Sequence changes in an antibody Fv against a D-isomer specific 2-hydroxyacid dehydrogenase

The target was the catalytic domain of a D-isomer specific 2-hydroxyacid dehydrogenase from Thiohalomonas denitrificans, and the binder was an antibody Fv made of a VH and a VL chain.

Target sequence: MAMNVMVVDAGYLAGEADFPALEADRFGWSQYGETPVAEVPERCWRSHIVVTAATPLDAATLDALPKLKMVAVAGGECAHIDIEAAQSRGVAVCHVPETHPHKPADAERICHETVANINAFLRGEERNRVC

Starting design: VH: QVQLVQSGSEVKKPGASVKVSCKASGYSFTDAVFSWVRQAPGQGLEWMGWIIPETGYAKYGNNLQGRVTVTTDTSTATAYMEVRSLTSDDTAVYYCARWNVYDFDLILAVWGQGTLVTVSS VL: DVVMTQSPLSLPVTLGQPASISCRSSQSLVQFFGNAYLNWFQQRPGQSPRRLIYKASNRDSGVPDRFSGSGSGTTFTLKISRVEAEDVGIYYCMQSVILPLTFGQGTKVEIK

Backbone model:
Amino acid sequence: MAMNVMVVDAGYLAGEADFPALEADRFGWSQYGETPVAEVPERCWRSHIVVTAATPLDAATLDALPKLKMVAVAGGECAHIDIEAAQSRGVAVCHVPETHPHKPADAERICHETVANINAFLRGEERNRVC
Amino acid sequence: QVQLVQSGSEVKKPGASVKVSCKASGYSFTDAVFSWVRQAPGQGLEWMGWIIPETGYAKYGNNLQGRVTVTTDTSTATAYMEVRSLTSDDTAVYYCARWNVYDFDLILAVWGQGTLVTVSS
Amino acid sequence: DVVMTQSPLSLPVTLGQPASISCRSSQSLVQFFGNAYLNWFQQRPGQSPRRLIYKASNRDSGVPDRFSGSGSGTTFTLKISRVEAEDVGIYYCMQSVILPLTFGQGTKVEIK
Repeated sequence: MAMNVMVVDAGYLAGEADFPALEADRFGWSQYGETPVAEVPERCWRSHIVVTAATPLDAATLDALPKLKMVAVAGGECAHIDIEAAQSRGVAVCHVPETHPHKPADAERICHETVANINAFLRGEERNRVC
Repeated sequence: QVQLVQSGSEVKKPGASVKVSCKASGYSFTDAVFSWVRQAPGQGLEWMGWIIPETGYAKYGNNLQGRVTVTTDTSTATAYMEVRSLTSDDTAVYYCARWNVYDFDLILAVWGQGTLVTVSS
Repeated sequence: DVVMTQSPLSLPVTLGQPASISCRSSQSLVQFFGNAYLNWFQQRPGQSPRRLIYKASNRDSGVPDRFSGSGSGTTFTLKISRVEAEDVGIYYCMQSVILPLTFGQGTKVEIK
């Protein structure tokens, strides 16, 4: 089954970089520059994987995303994710250690490592997991 | 084949509540998102909201003013929709419809037969 | 909310002739895979709605091939190549990208 990936806040990345293609033969990809927290359920209800640099995902938001399997944090800090809620719901959370989305020099690594984390998840492997 | 069978028609007075049931068969109940759609006489379709049985998350249409509650009972494979504080404007046919979480191309692909709710004094 | 606007609202048709219904959304319905998540429903008199088309142009199983959908972005069309008596009813478009799900006003198709 092809996975749908939604980037909720691509505009938060300060540098110019693109997310590379996933290695899977078929996948859905969609992006927003920014997503108000209240709009995450409205936009992401079809998403299996959510990429977030700074947009919060709390327990109520996670409950609103019926197909969600993974959160890929586009950066090192995960304070905007309720890790315990994700873990209790079987939602994987990955990040990109030692990076920050507002550092332009980190943007290329964040995009590449975010996709690498997603590729590992789709292969059933753990990479850069926080839960 | 998946079937949705709704409870029978109801006549209510203004101020009362109505609870419509929708029983699902032919699939796992927790694999579905149940939507409720109503249609007033001679008018169009209005999405009222939905519930995700697995998580209990419910989202409602913006015009319902907190009067609608959707729920599920997994032990009986039944979804429910309740409208409180009924007025004559709530007279409508109420439909349940569903989506299969394994195939999101099936959004509102299966509909119940509808339940007429008439609100009159 | 995404506003869906249909035209015409009333469509008298001649048996055997083509019919065309338009639907416009207040924002793009394009999302995953470049698909536009626009659906078309038929409601025959006295019946529940029946989905005809999903993702703008894909016919559901059992839907006759005289029905076709087209369009992307914000503008969509449902066509009936040769109208039959059984096609009488109300046709609705619906977007399935952004909650709440929203329908067009409906187009009543009737034989003139």

All structures and binding changes reported here were computed, the changes coming from a structure prediction model's view of each variant's interface; nothing was measured. Residues are numbered sequentially along each chain.

The first step was the VH mutation W99Y in CDR-H3, and it is expected to strengthen the complex with the target. W99 had packed against target W45 and P66. Y99 made no steady contact of its own in the model, while the backbone of VL F32 gained a hydrogen bond to target S30. The contacts do not clearly explain the gain, although a smaller, more polar ring may have been easier to accommodate. Y99 was carried forward in the current lead.

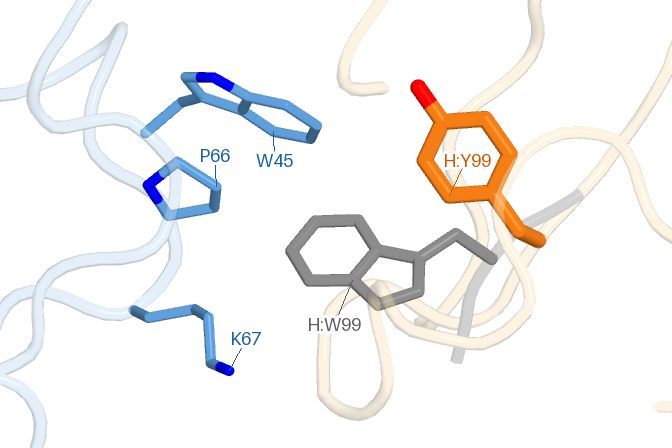
Close-up of VH W99Y with target residues W45, P66 and K67; the old side chain is gray, the new one orange and the target blue. Dashes in these pictures mark polar contacts in a single prediction; a bond that most other predictions lack is treated as absent in the text.

The next step was F33E in CDR-L1 of VL. Its effect on binding was a probable wash against the current lead. F33 had packed on target A2, R26, F27 and G28. E33 kept only the packing on F27 but formed a salt bridge with R26. Nearby, the side chain of VL Q31 gained a hydrogen bond to target Y32, and that of VL S96 lost one to target R46. The new charge pairing may have roughly paid for the lost apolar contact. The current lead kept F33.

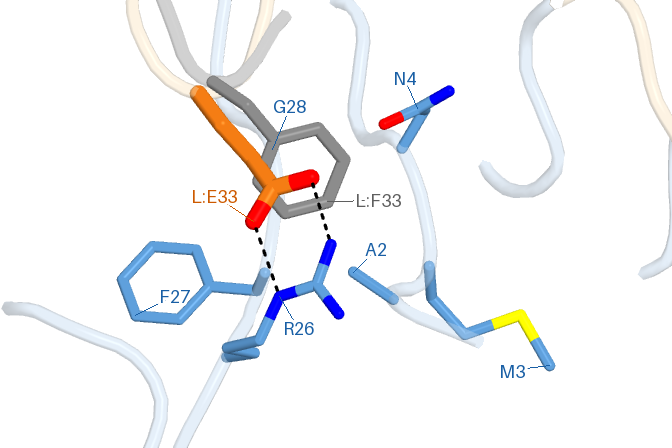
Close-up of VL F33E with target residues A2, M3, N4, R26, F27 and G28.

F32M, one position earlier in CDR-L1, came next. It likely makes the binder much looser than the current lead. F32 had been among the most heavily engaged residues, packing on target N4, V5, M6, G28, W29, S30, R46 and S47, with a backbone hydrogen bond to S30. The model gave no reliable placement for M32, so its contacts cannot be read. A flexible, non-aromatic side chain was probably a poor substitute for a ring with so many neighbors. F32 stayed.

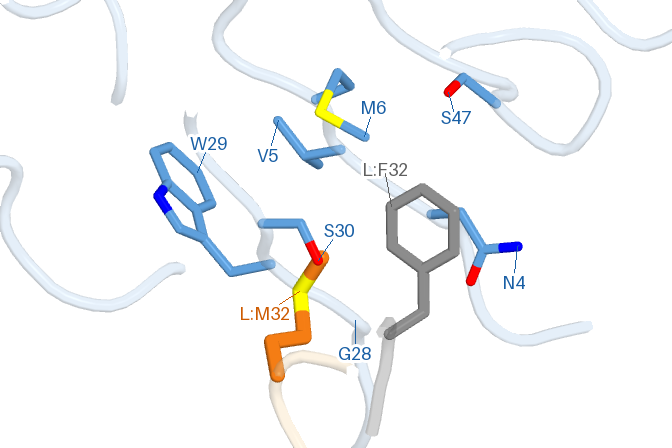
Close-up of VL F32M, laid onto the earlier design's pose, with target residues including N4, M6, G28, W29 and S30.

Two VH mutations were then made together, V33I in CDR-H1 and F104E in CDR-H3. The pair is likely a better binder than the current lead. V33 had no steady target contact, whereas I33 packed on target P66. F104 had packed on target W45, R46, P66 and K67 and had a backbone hydrogen bond to R46; E104 gave these up for a salt bridge with R46. VH Y99 also gained a hydrogen bond to target K67. An acid facing basic R46 is a plausible source of the gain, but the two mutations were not separated. Both entered the current lead.

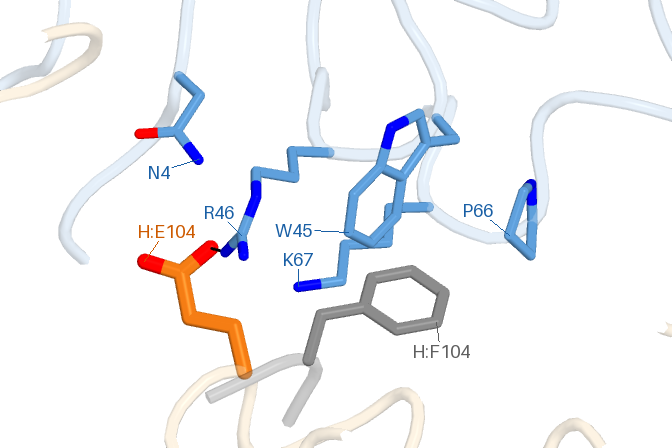
Close-up of VH F104E with target residues N4, W45, R46, P66 and K67.

The following step combined T55L and Y57T in CDR-H2 of VH with Y37E in CDR-L1 of VL. For this triple mutant, predicted binding to the target was much lower. T55 had packed on target D63 and hydrogen-bonded to its backbone; L55 kept only the packing. T57 still packed on D63 and A64, as Y57 had, and took up a hydrogen bond to the D63 backbone. E37 kept the packing on R46 and added a salt bridge. Elsewhere, VH K59 lost its packing on target E42, and VL S96 lost its side-chain hydrogen bond to R46. These contacts do not account for so large a drop, and no single mutation can be blamed. The current lead was unchanged.

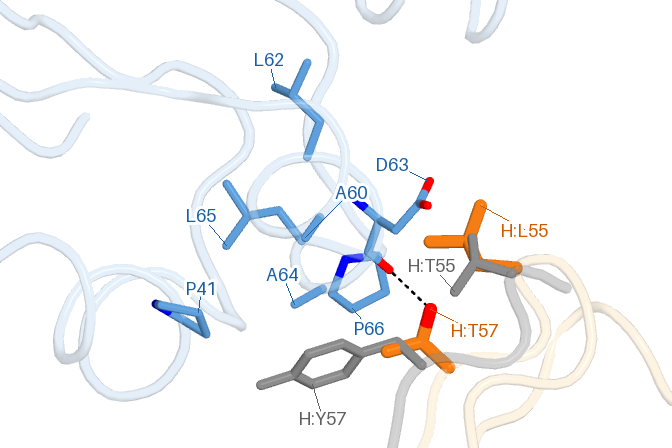
Close-up of VH T55L and Y57T with target residues including P41, D63, A64 and P66.

I52F in CDR-H2 of VH was next tried with Q31W and F33S in CDR-L1 of VL. Together they are expected to weaken the complex with the target severely. I52 had packed on target A64 and P66, Q31 had made only slight contact with M6, S30, R43 and R46, and F33 had packed on A2, R26, F27 and G28. None of the three new side chains was placed reliably. The two bulkier aromatic residues may have been hard to fit, but the mutations cannot be told apart. All three were dropped.

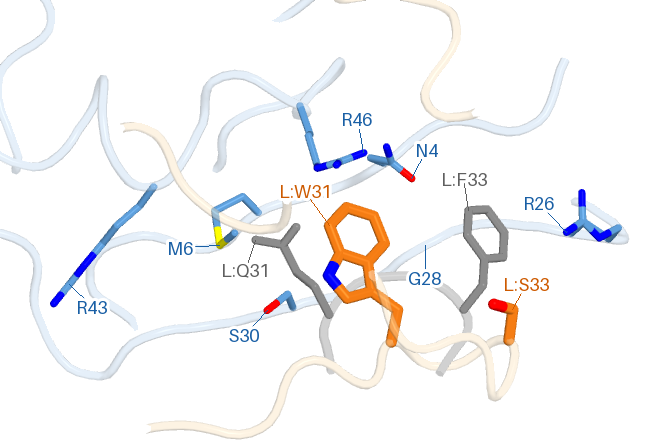
Close-up of VL Q31W and F33S, laid onto the earlier design's pose, with target residues including M6, R26, G28, R43 and R46.

Another step paired two VH mutations, Y57I in CDR-H2 and E104W in CDR-H3. The predicted effect on binding was a probable impairment, and a large one. Y57 had packed on target D63 and A64, and E104 had held the salt bridge with R46. Neither replacement had a dependable position in the model. Losing the acid opposite R46 probably contributed, though the share due to Y57I is unknown. The current lead kept Y57 and E104.

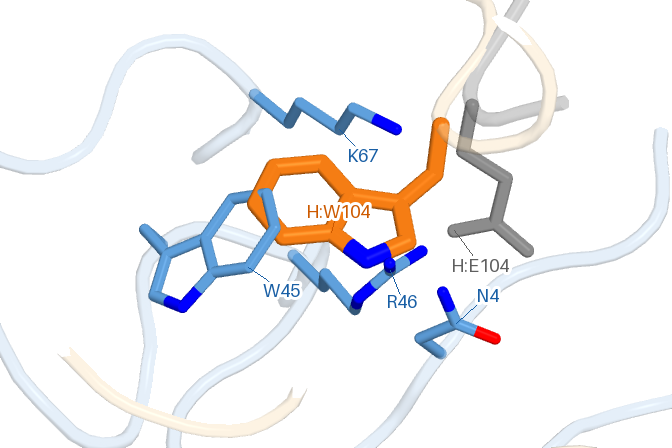
Close-up of VH E104W, laid onto the earlier design's pose, with target residues N4, W45, R46 and K67.

W50S in CDR-H2 of VH was tested alone. It likely makes the binder far looser than the current lead. W50 had packed on target W45, and S50 made no steady contact. VH I33 also lost its packing on P66, and VH Y57 its packing on D63. New hydrogen bonds from VL Q31 to R46 and from the VL F32 backbone to S30 did not compensate. Serine is probably too small and polar to replace a broad aromatic surface against W45. W50 was retained.

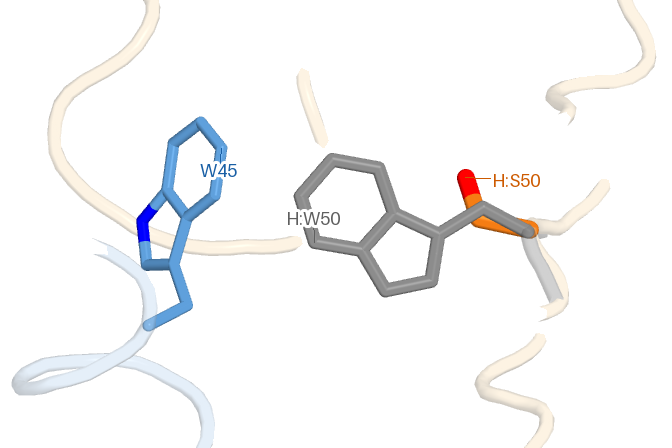
Close-up of VH W50S with target residue W45.

Three VL mutations followed together: F32Y in CDR-L1, and S96T and I98N in CDR-L3. The variant is likely a much poorer binder than the current lead. Y32 kept packing on target N4, G28, S30 and R46 and gained a hydrogen bond to S47, but lost its packing on M6 and W29. T96 kept the backbone hydrogen bond to R46 without the side-chain one that S96 had made. I98 had packed on R43, while N98 made only slight contacts. Lost apolar packing is a reasonable explanation, but the result does not show which mutation mattered most. None was kept.

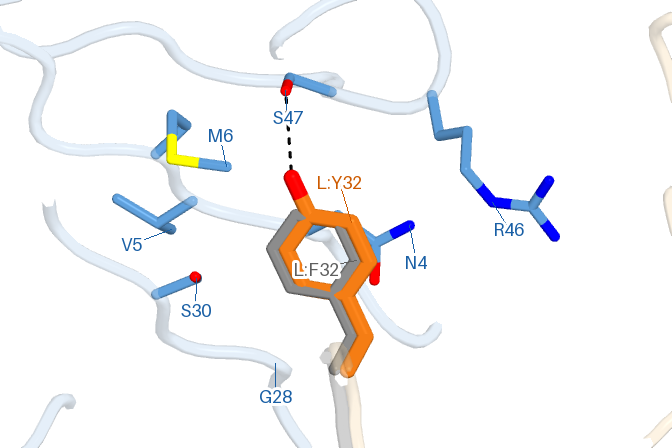
Close-up of VL F32Y with target residues including N4, M6, G28, S30, R46 and S47.

The next step joined E104D in CDR-H3 of VH with F33E in CDR-L1 and S96D in CDR-L3 of VL. Predicted binding to the target was higher than for the current lead. D104 packed on target R46 and formed salt bridges with both R46 and K67, where E104 had bridged only R46. E33 formed a salt bridge with R26 and packed on A2 and F27. D96 kept the backbone hydrogen bond to R46 and added a salt bridge with it. Some contacts were lost, among them the VL V97 backbone hydrogen bond to W45. More acid against a basic patch plausibly explains the gain, but it belongs to the set; F33E alone had earlier made little difference. All three joined the current lead.

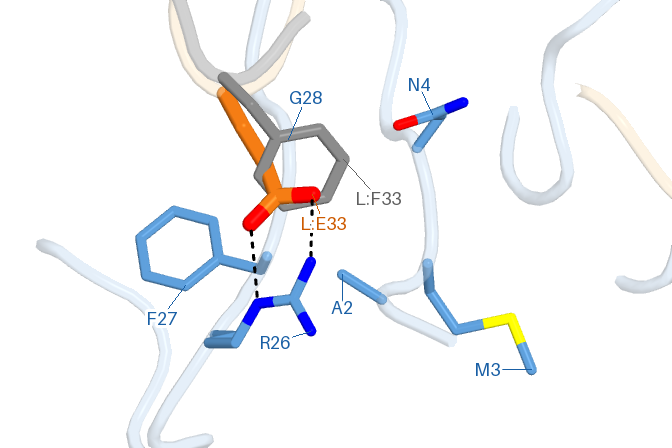
Close-up of VL F33E with target residues A2, M3, N4, R26, F27 and G28.

D104F then changed the same CDR-H3 position of VH by itself. It is expected to weaken the complex with the target. D104 had packed on R46 and bridged both R46 and K67; F104 only packed on K67. A neutral ring cannot replace those charge pairings, which probably explains the loss. D104 stayed in the current lead.

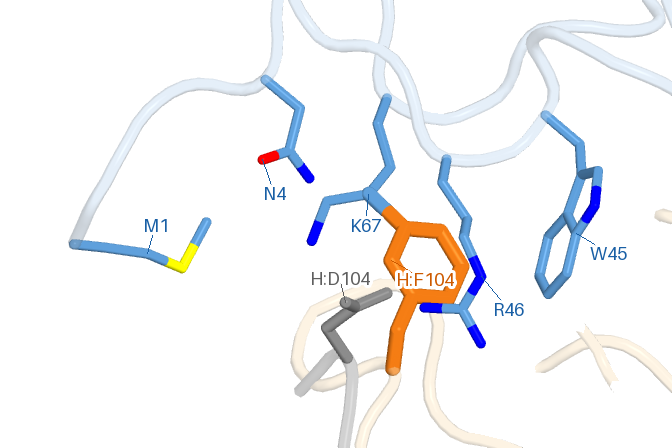
Close-up of VH D104F with target residues M1, N4, W45, R46 and K67.

T55A in CDR-H2 of VH was combined with E33S in CDR-L1 and I98L in CDR-L3 of VL. The predicted effect on binding was a probable impairment, again large. A55 still packed on target D63 but lost the hydrogen bond to its backbone. S33 gave up the salt bridge with R26 and the packing on A2 and F27 for a hydrogen bond to the W29 backbone. L98 packed on R43, whereas I98 had packed on E42. The lost charge pairing with R26 may have contributed, but the mutations were not separated. The current lead was unchanged.

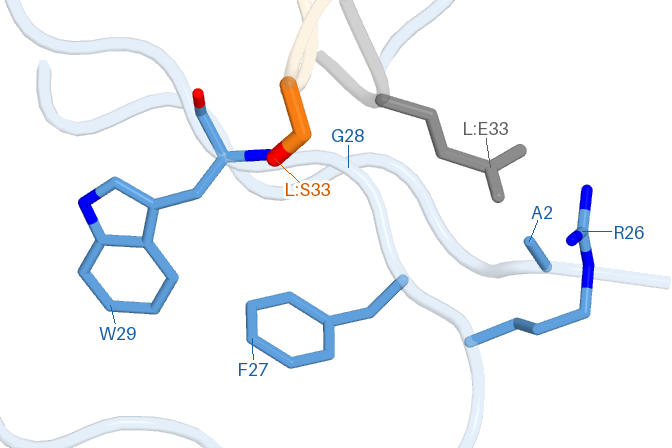
Close-up of VL E33S with target residues A2, R26, F27, G28 and W29.

Two CDR-H3 mutations in VH, D104E and I107A, were tried next. They likely make the binder looser than the current lead. E104 kept the salt bridge with target R46 but lost the one with K67 and the packing on R46. I107 had only grazed W45, and A107 made no steady contact. The lost pairing with K67 is the likelier cause, although I107A cannot be excluded. D104 and I107 remained.

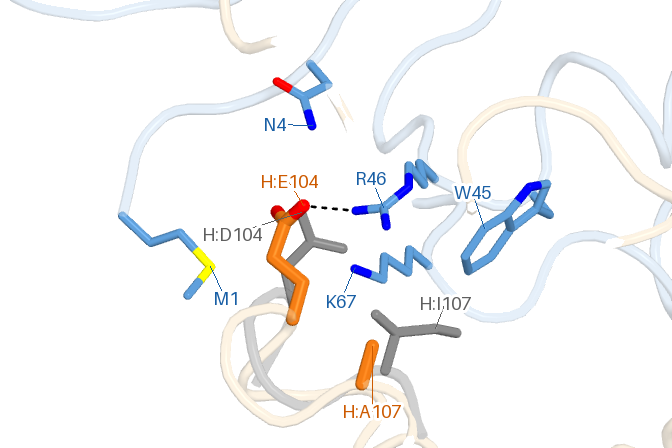
Close-up of VH D104E and I107A with target residues M1, N4, W45, R46 and K67.

Y37I in CDR-L1 of VL was a single mutation. It is likely a much poorer binder than the current lead. Y37 had packed on target R46, and I37 made only slight contact with it. VH D104 also lost its packing on R46, and two hydrogen bonds from CDR-L1 disappeared: Q31 to Y32, and the backbone pairing of F32 with W29. An aromatic ring probably suits the cationic R46 side chain better than a smaller aliphatic one. Y37 was kept.

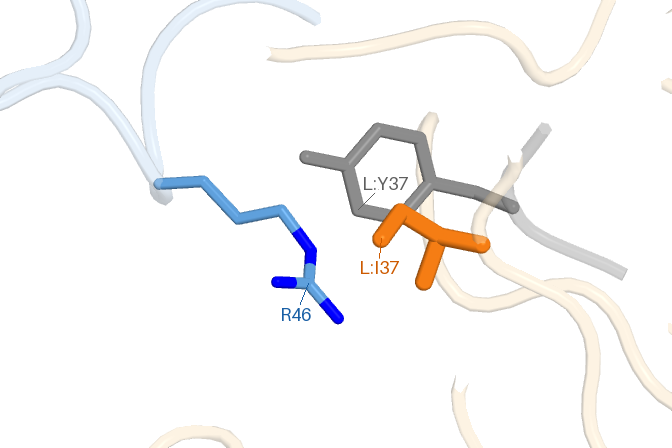
Close-up of VL Y37I with target residue R46.

Y57F and K59N in CDR-H2 of VH were combined with L99G in CDR-L3 of VL. For this variant, predicted binding to the target was lower. F57 preserved the packing on P41, D63 and A64. K59 had packed on E42 and formed a salt bridge with it, while N59 made only slight contact. G99 kept the backbone pairing with E42 but lost the leucine's packing on E42 and W45. Removing a positive charge opposite acidic E42 plausibly hurt, but the shares of K59N and L99G are unresolved. None of the three was carried forward.

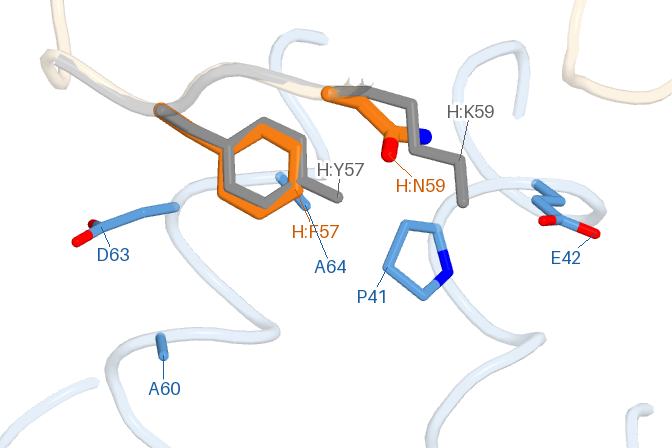
Close-up of VH Y57F and K59N with target residues P41, E42, A60, D63 and A64.

The best design overall was therefore the one carrying V33I, W99Y and F104D in VH with F33E and S96D in VL. It was predicted to bind far better than the starting design.

Final design: VH: QVQLVQSGSEVKKPGASVKVSCKASGYSFTDAIFSWVRQAPGQGLEWMGWIIPETGYAKYGNNLQGRVTVTTDTSTATAYMEVRSLTSDDTAVYYCARYNVYDDDLILAVWGQGTLVTVSS VL: DVVMTQSPLSLPVTLGQPASISCRSSQSLVQFEGNAYLNWFQQRPGQSPRRLIYKASNRDSGVPDRFSGSGSGTTFTLKISRVEAEDVGIYYCMQDVILPLTFGQGTKVEIK

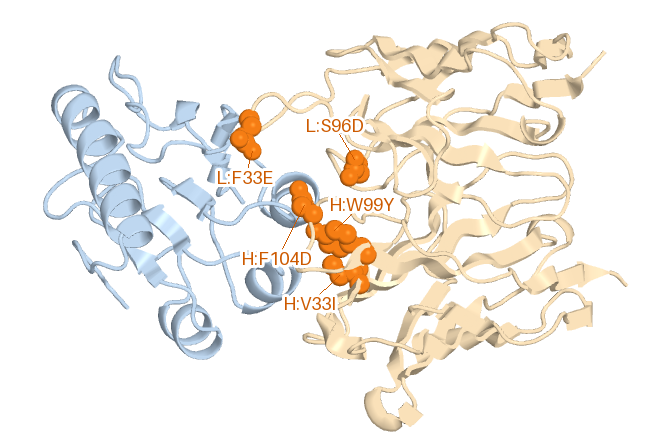
The whole final complex, with the target in pale blue, the binder in pale orange and the side chains that differ from the start as orange spheres.

The predictions favor a binder that matches the target's charges while keeping a few aromatic anchors. Around target R46 and K67, they favor a short acid at VH 104: phenylalanine was worse there when tested alone, and glutamate and tryptophan appeared only in losing combinations against the leads of the time, although glutamate had earlier replaced phenylalanine in a winning pair. Aspartate at VL 96 and glutamate at VL 33, facing R46 and R26, belonged to a winning set, but neither has been shown to help alone. At target E42, the opposite charge is wanted, and lysine at VH 59 supplies it; its loss was tested only alongside other changes.

The clearest aromatic requirements are W50 in VH, against target W45, and F32 and Y37 in VL, against the N4 to S30 surface and R46. Single replacements by serine, methionine and isoleucine, respectively, were each predicted to be very costly. At VH 99, tyrosine was favored over tryptophan.

Evidence is weaker for VH I52, T55 and Y57, which meet target D63, A64 and P66, and for VL I98 and L99, near R43, E42 and W45. Every change there came in a losing group, so keeping these residues is the cautious choice. What the predictions most clearly advise against is trimming the aromatic anchors or placing a neutral ring where an acid can face R46 and K67.